# Designing a minibinder against a Hyphomicrobiales response regulator receiver protein

The target is a response regulator receiver protein from Hyphomicrobiales.

Target sequence: MNHPKTVAIVDDDMRLLESLRELLESVGYEVLTYPSGRHLVRSDGVARMDCLITDIGMPRLDGFALERLVGERRPEVPVFLITGRHELAEGRVVGDGMGHRIFRKPFDGQALLTAIDKALNNAERGNG

Starting binder: PPPVTDEEFERVKQEMLAKRAKLLEVLKQGGDASRRYAAYTKFVEVQFNALREEYEAQKREEAA

The predicted pose of the binder on its target:
Amino acid sequence: MNHPKTVAIVDDDMRLLESLRELLESVGYEVLTYPSGRHLVRSDGVARMDCLITDIGMPRLDGFALERLVGERRPEVPVFLITGRHELAEGRVVGDGMGHRIFRKPFDGQALLTAIDKALNNAERGNG
Amino acid sequence: PPPVTDEEFERVKQEMLAKRAKLLEVLKQGGDASRRYAAYTKFVEVQFNALREEYEAQKREEAA
């Protein structure tokens, strides 16, 4: 049986976290969920994950800081950032996105699934 | 944060209602497709509920 890809999710909104887990599981991913970046970093999740989805508006260790940390340890892992209306209105997410994969709440779950699949397929080809 | 506009709220509400209506149809068929669609619909619903709470609080302040 093929080895499923593992997606890690970091978000302090537990309702969103669980609904996103169910969405990802419904299409065949293994899912790890964390209520904060510290929980992820203190776990074996960084080593196990093939993809990270993280909220950027978290206190203490925000999503940009987490993205940077993951980029140092696992540069091959695609990272998707989720932003709220507050962060967008303040201009924390600027211009052309600067190479970031960013989704604004509320966002289309199908668009996220498509983007994840594309990023994971591109990573395999790029390593090939 | 910017206020939720009536247009934005109505658009997201209609998307949620359309997903729920389609889910009822898909559930009659059963199987894996119905489970996937249920997860998708739940994700939309959770996001709509959060938006609705913000919108309704906003409308109460306007009415006061």
């Amino acid at each position: 049986m093929n080895h499923p890809k593992t997606v890690a999710i970091v978000d302090d909104d537990m309702r969103l976290l669980e609904s996103l887990r169910e969405l990802l599981e419904s299409v065949g991913y293994e899912v790890l969920t964390y209520p904060s970046g510290r929980h992820l970093v203190r776990s074996d999740g960084v080593a196990r994950m093939d993809c990270l989805i993280t909220d950027i508006g978290m206190p203490r260790l925000d999503g940009f800081a987490l993205e940077r940390l993951v980029g140092e340890r696992r540069p091959e892992v695609p990272v998707f950032l989720i932003t709220g209306r507050h962060e967008l209105a303040e201009g924390r997410v600027v211009g052309d996105g600067m190479g970031h994969r960013i989704f604004r709440k509320p966002f289309d779950g199908q668009a996220l699934l498509t983007a994840i699949d594309k990023a994971l397929n591109n990573a395999e080809r790029g390593n090939g | 944060p910017p206020p939720v506009t009536d247009e934005e709220f109505e658009r997201v509400k209609q998307e949620m209602l359309a997903k729920r209506a389609k889910l009822l149809e898909v559930l009659k068929q059963g199987g894996d497709a119905s489970r996937r669609y249920a997860a998708y619909t739940k994700f939309v619903e959770v996001q709509f509920n959060a938006l609705r709470e913000e919108y309704e609080a906003q409308k109460r302040e306007e009415a006061a």

Nothing here is measured; every structure and every effect on binding is a computed prediction.

## The middle of the binder's second helix

The first design makes two replacements, V to M at position 4 and A to M at position 50. Status of the pair: predicted affinity improved over the starting binder. In the binder's opening loop, V4 only grazes target R85, whereas M4 rests against it. On the second helix, A50 has no lasting contact, but M50 reaches target D13 and L16. Binder Y40 loses target Q110. Both longer side chains plausibly fill gaps, though their contributions cannot be separated. This design becomes the template, the best so far, on which further replacements are made.

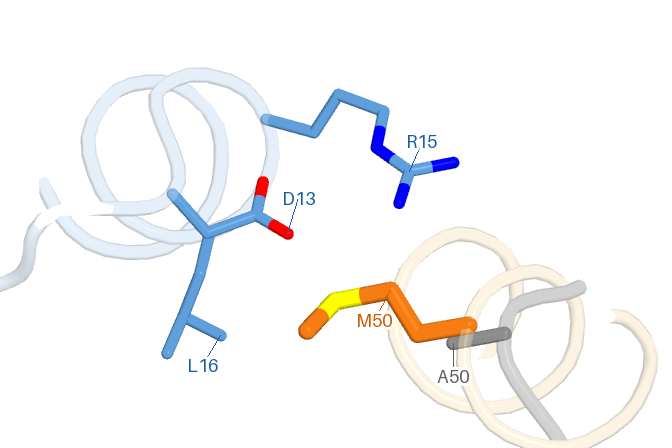
A to M at position 50 beside target D13, R15 and L16, with the old side chain gray, the new one orange and target residues blue. Throughout, dashed lines are the polar contacts of just the one model drawn; the text goes by what most predictions agree on, which may be fewer bonds.

Next comes F to L at position 43. One would expect this variant to bind more tightly than the template. F43 touches target L16, S19, L20, L23, F107 and G109, while L43 keeps just L20 and F107. Nearby contacts shift: binder K19 gains a salt bridge to target D108 as binder Y40 loses its hydrogen bond there, and binder A39 meets target L23. Perhaps the smaller side chain lets the helix settle better against this hydrophobic patch. L43 is carried forward.

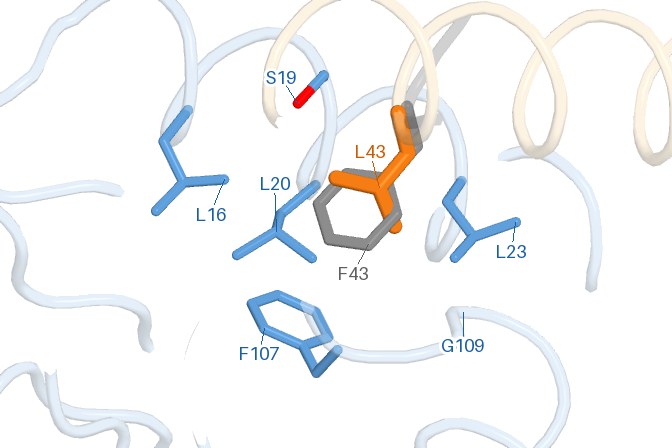
F to L at position 43, among target L16, S19, L20, L23, F107 and G109.

## Along the second helix

The third design combines M to I at position 4, Y to K at position 40 and E to L at position 53. The takeaway: predicted binding deteriorates. The binder loses M4's contact with target R85 and E53's salt bridge to target R15. Y40 lies against target L23, G109, Q110 and L113, but in the variant's different pose K40 meets target L61, V93 and V94 and pairs with E90. A charge may suit the original, largely nonpolar site poorly. The template stays.

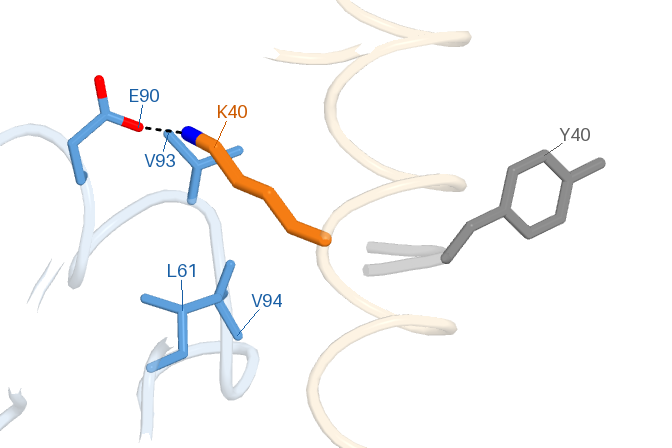
Y to K at position 40, with the old binder overlaid, near target L61, E90, V93 and V94.

Now take R to Q at position 35, R to T at position 36 and E to R at position 54. Once these are introduced, the binder is predicted to become far weaker. In the template, R35 lies on target E25 and S26, R36 lies on target V27, and E54 skims target R85. The variant cannot be placed reliably, so I can only suspect that the shorter residues at 35 and 36 lose their hold.

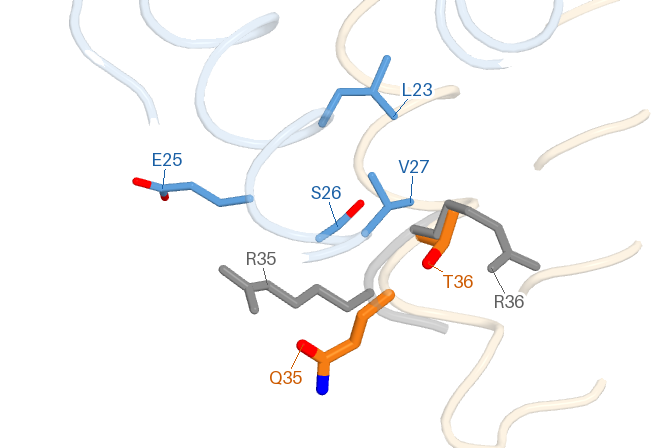
R to T at position 36 and R to Q at position 35, overlaid on the template's pose near target L23, E25, S26 and V27.

Another design brings R to M at position 36, Y to L at position 37 and Q to Y at position 47. My read of the prediction: probably a large loss in affinity. No convincing binding arrangement emerges. Binder Y37 hardly reaches target Q110, but Q47 sits against target P106 and F107 and hydrogen-bonds to the F107 backbone, making its replacement a suspect.

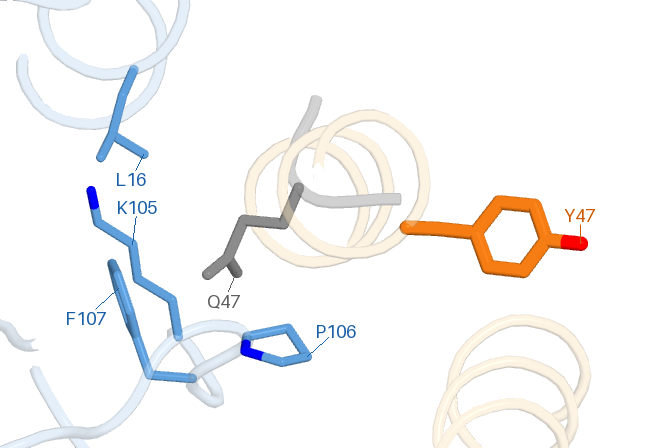
Q to Y at position 47, overlaid on the template's pose near target L16, K105, P106 and F107.

The following design isolates Q to Y at position 47. Status: computed affinity greatly diminished versus the template. Again the binder has no dependable placement, so this replacement suffices by itself. Tyrosine probably cannot reproduce the amide's hydrogen bond to the backbone, and its ring may crowd the site.

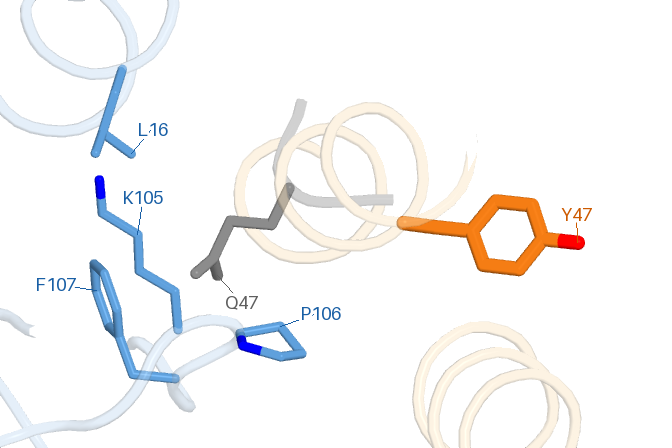
Q to Y at position 47 alone, overlaid on the template's pose beside target L16, K105, P106 and F107.

Next are R to Q at position 35, K to E at position 42 and V to L at position 46. One would expect far weaker binding than the template's. Binder K42 ordinarily touches target S19 and forms a salt bridge with E22, while V46 leans on target R15. Here the pose changes and none of the new residues holds a contact. Repulsion between binder E42 and target E22 is plausible, but is not tested alone.

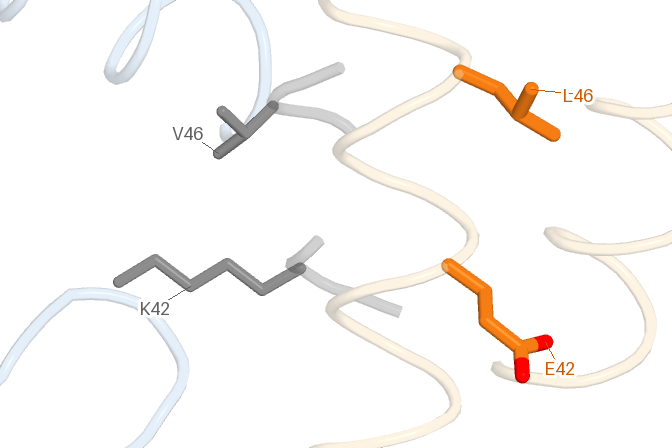
K to E at position 42 and V to L at position 46, with the old binder overlaid.

Then comes E to R at position 54 by itself. The takeaway: predicted binding holds about steady. The faint contact with target R85 disappears, as does binder M4's packing there, at little apparent cost. This points toward positions 35 and 36 in the earlier design containing R54, although a combined effect remains possible. The template keeps E54.

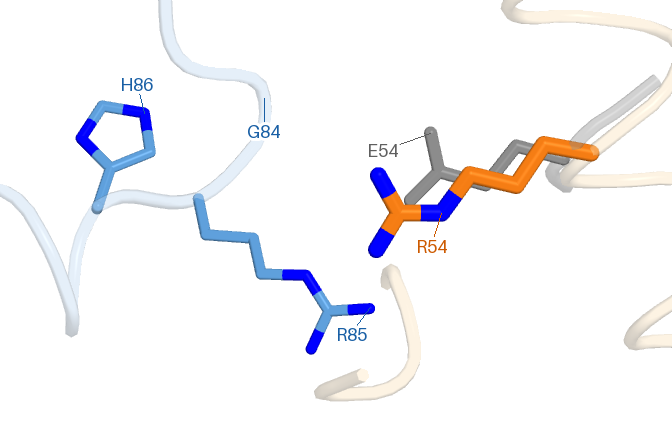
E to R at position 54, near target G84, R85 and H86.

Next door is E to W at position 53. Once it is introduced, the modelled binder becomes much weaker. The salt bridge to target R15 is gone, W53 finds no stable partner, and the binder sits differently. That charge pair may help fix the pose, which fits the earlier shift in the design containing L53.

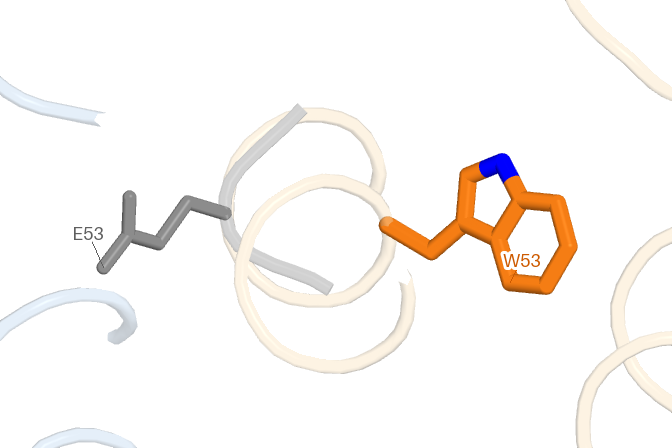
E to W at position 53, with the old binder overlaid.

## The first helix and its neighbours

This design pairs V to P at position 12 with Y to P at position 37. My read: probably a large drop in predicted affinity. The original residues only brush target P106 and Q110, respectively. Neither proline keeps a contact, while binder V46 gains target S19. Such small changes hardly explain the result; more likely proline, which lacks a backbone amide hydrogen, disrupts one or both helices.

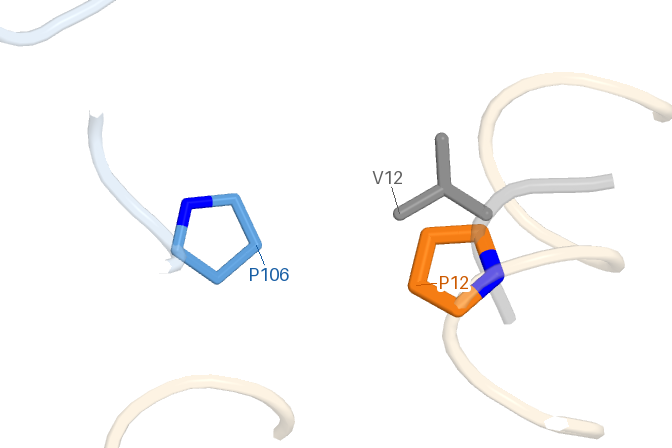
V to P at position 12, beside target P106.

Further along the first helix comes L to P at position 23. Status: predicted affinity diminished versus the template. A marginal contact with target Q110 vanishes, and binder Y40 comes off target L23 and L113. New contacts, including a salt bridge from binder E8 to target R85, apparently do not compensate. Helix distortion is again a reasonable inference.

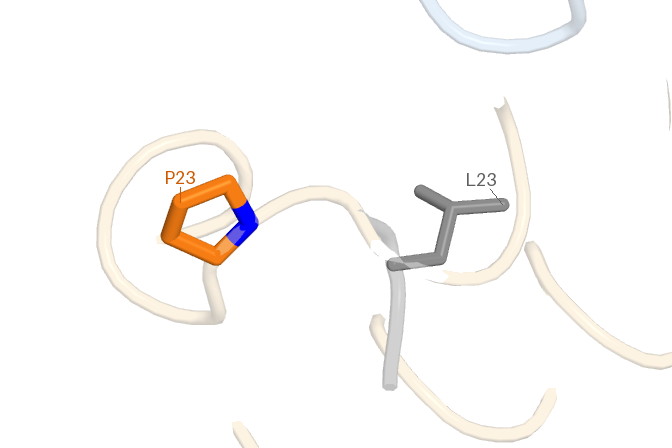
L to P at binder position 23, with the old binder overlaid.

## The surface around target L23 and V27

Consider A to G at position 39, K to L at position 42 and L to F at position 43. One would expect this variant to bind far more weakly than the template. G39 scarcely reaches target L23, and L42 cannot form the salt bridge to target E22. F43 recovers its broad footprint, yet binder M16 leaves target P106 and binder R35 leaves target S26. Each replacement could contribute, with glycine perhaps also loosening the helix.

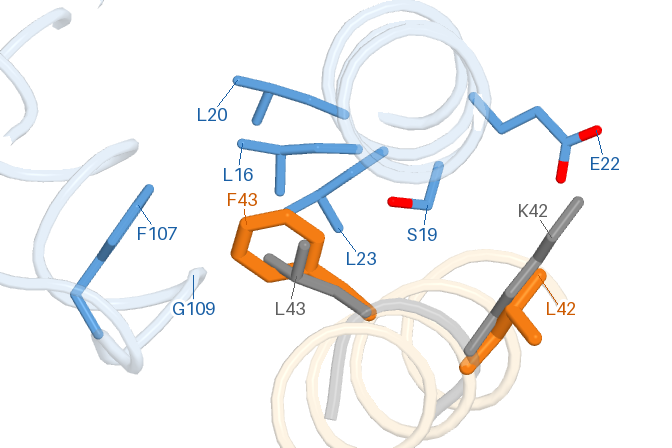
L to F at position 43 and K to L at position 42, among target L16, S19, L20, E22, L23, F107 and G109.

The next replacement is R to K at position 36. The takeaway: modelled binding is essentially unchanged. Lysine lies on target V27 as arginine does, presumably offering a similar aliphatic stem. The template retains R36.

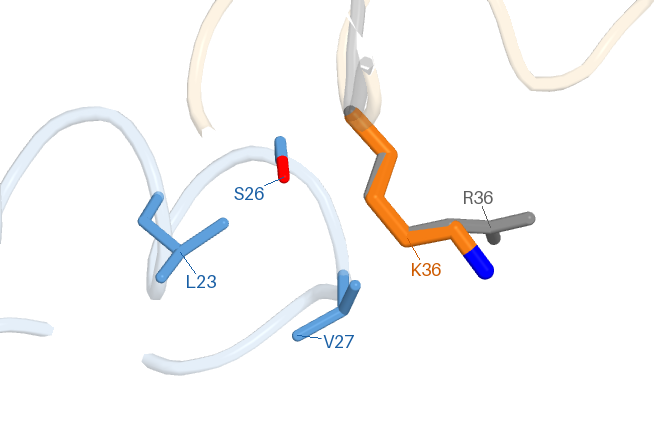
R to K at position 36, near target L23, S26 and V27.

Now come M to L at position 16, R to Y at position 36 and Y to M at position 40. Once they are introduced, the binder is predicted to become tighter. Binder L16 preserves the contact with target P106. Y36 keeps target V27 and adds L23 and L113, while M40 holds target L23, G109 and Q110 but gives up L113. The new pair may cover this hydrophobic surface better, though no replacement is isolated. All three enter the template.

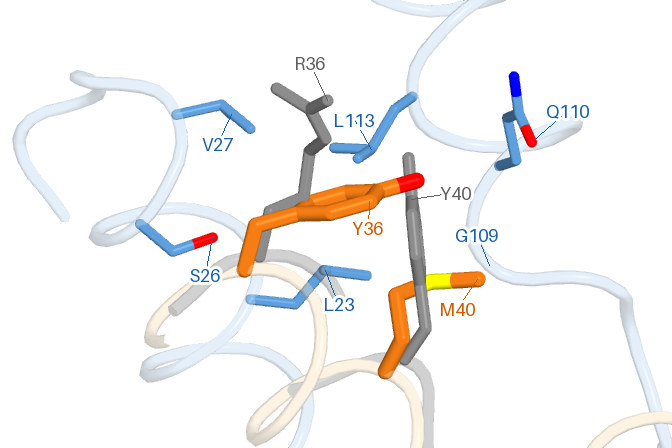
Y to M at position 40 and R to Y at position 36, against target L23, S26, V27, G109, Q110 and L113.

## Target R85 and the periphery

On this template comes E to Q at position 54. My read of the model: probably no real difference. E54 now forms a salt bridge with target R85, which Q54 merely grazes, so that pairing seems to contribute little. E54 stays.

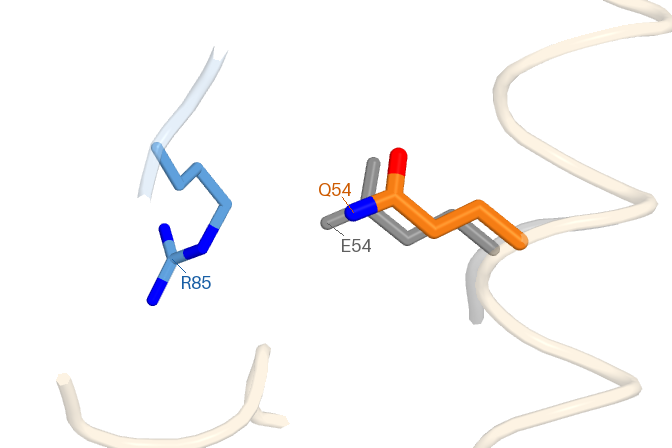
E to Q at position 54, beside target R85.

Another design tries F to M at position 48. Status: predicted affinity roughly retained. Neither side chain engages the target consistently, which fits the indifference. The template is unchanged.

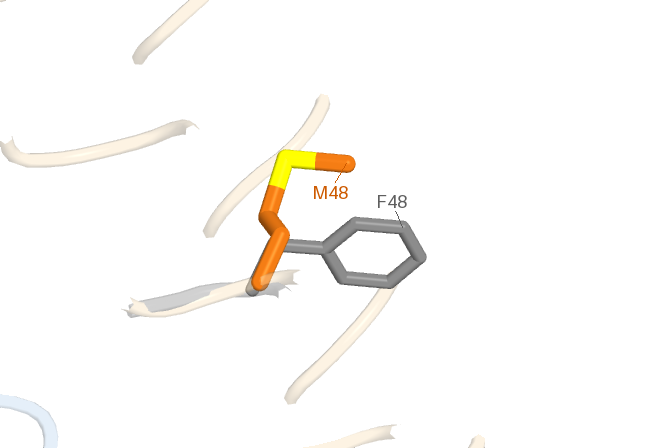
F to M at binder position 48.

In the opening loop comes P to E at position 3. One would expect this variant to bind about as tightly as the template. A glancing contact with target R85 becomes a backbone hydrogen bond, without evident benefit, and the replacement is not kept.

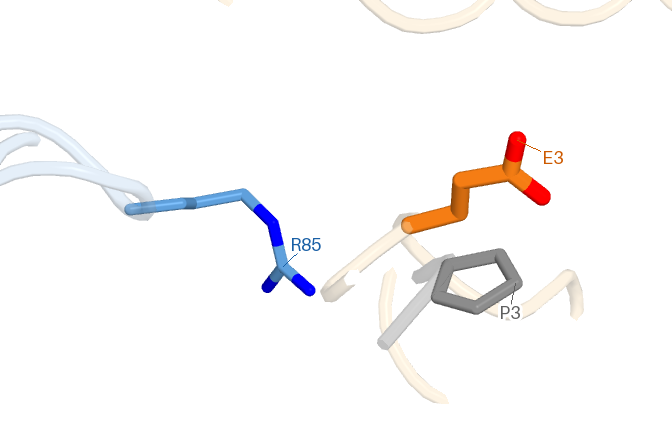
P to E at position 3, beside target R85.

## The interface as a whole

The best design carries M4, L16, Y36, M40, L43 and M50. It is predicted to bind far better than the start, with a confidently modelled interface.

Final binder: PPPMTDEEFERVKQELLAKRAKLLEVLKQGGDASRYYAAMTKLVEVQFNMLREEYEAQKREEAA

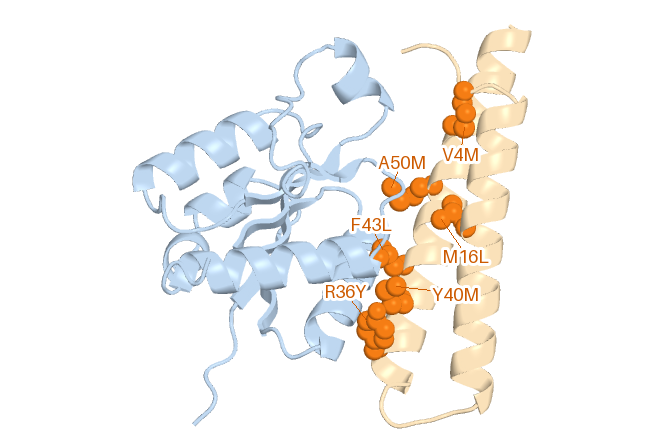
The final complex, with the target pale blue, the binder pale orange and side chains that differ from the start as orange spheres.

The predictions favor a largely hydrophobic face on the binder's second helix. Leucine is preferred to phenylalanine at 43, against target L20 and F107. Tyrosine at 36 and methionine at 40 cover the surface around target L23, and methionine at 50 reaches target D13. These three, like binder M4 on target R85 and binder L16 on target P106, are supported only in combination.

Around that face, the predictions favor keeping specific polar partners: binder Q47 for the target F107 backbone, binder E53 for target R15 and, less directly established, binder K42 and R35 for target E22 and E25. Binder positions 3, 48 and 54 tolerate the single replacements tried. The models disfavor proline within the helices, bulky aromatics at 47 or 53, and combinations that put a charge at 40 or remove the positive charge at 42.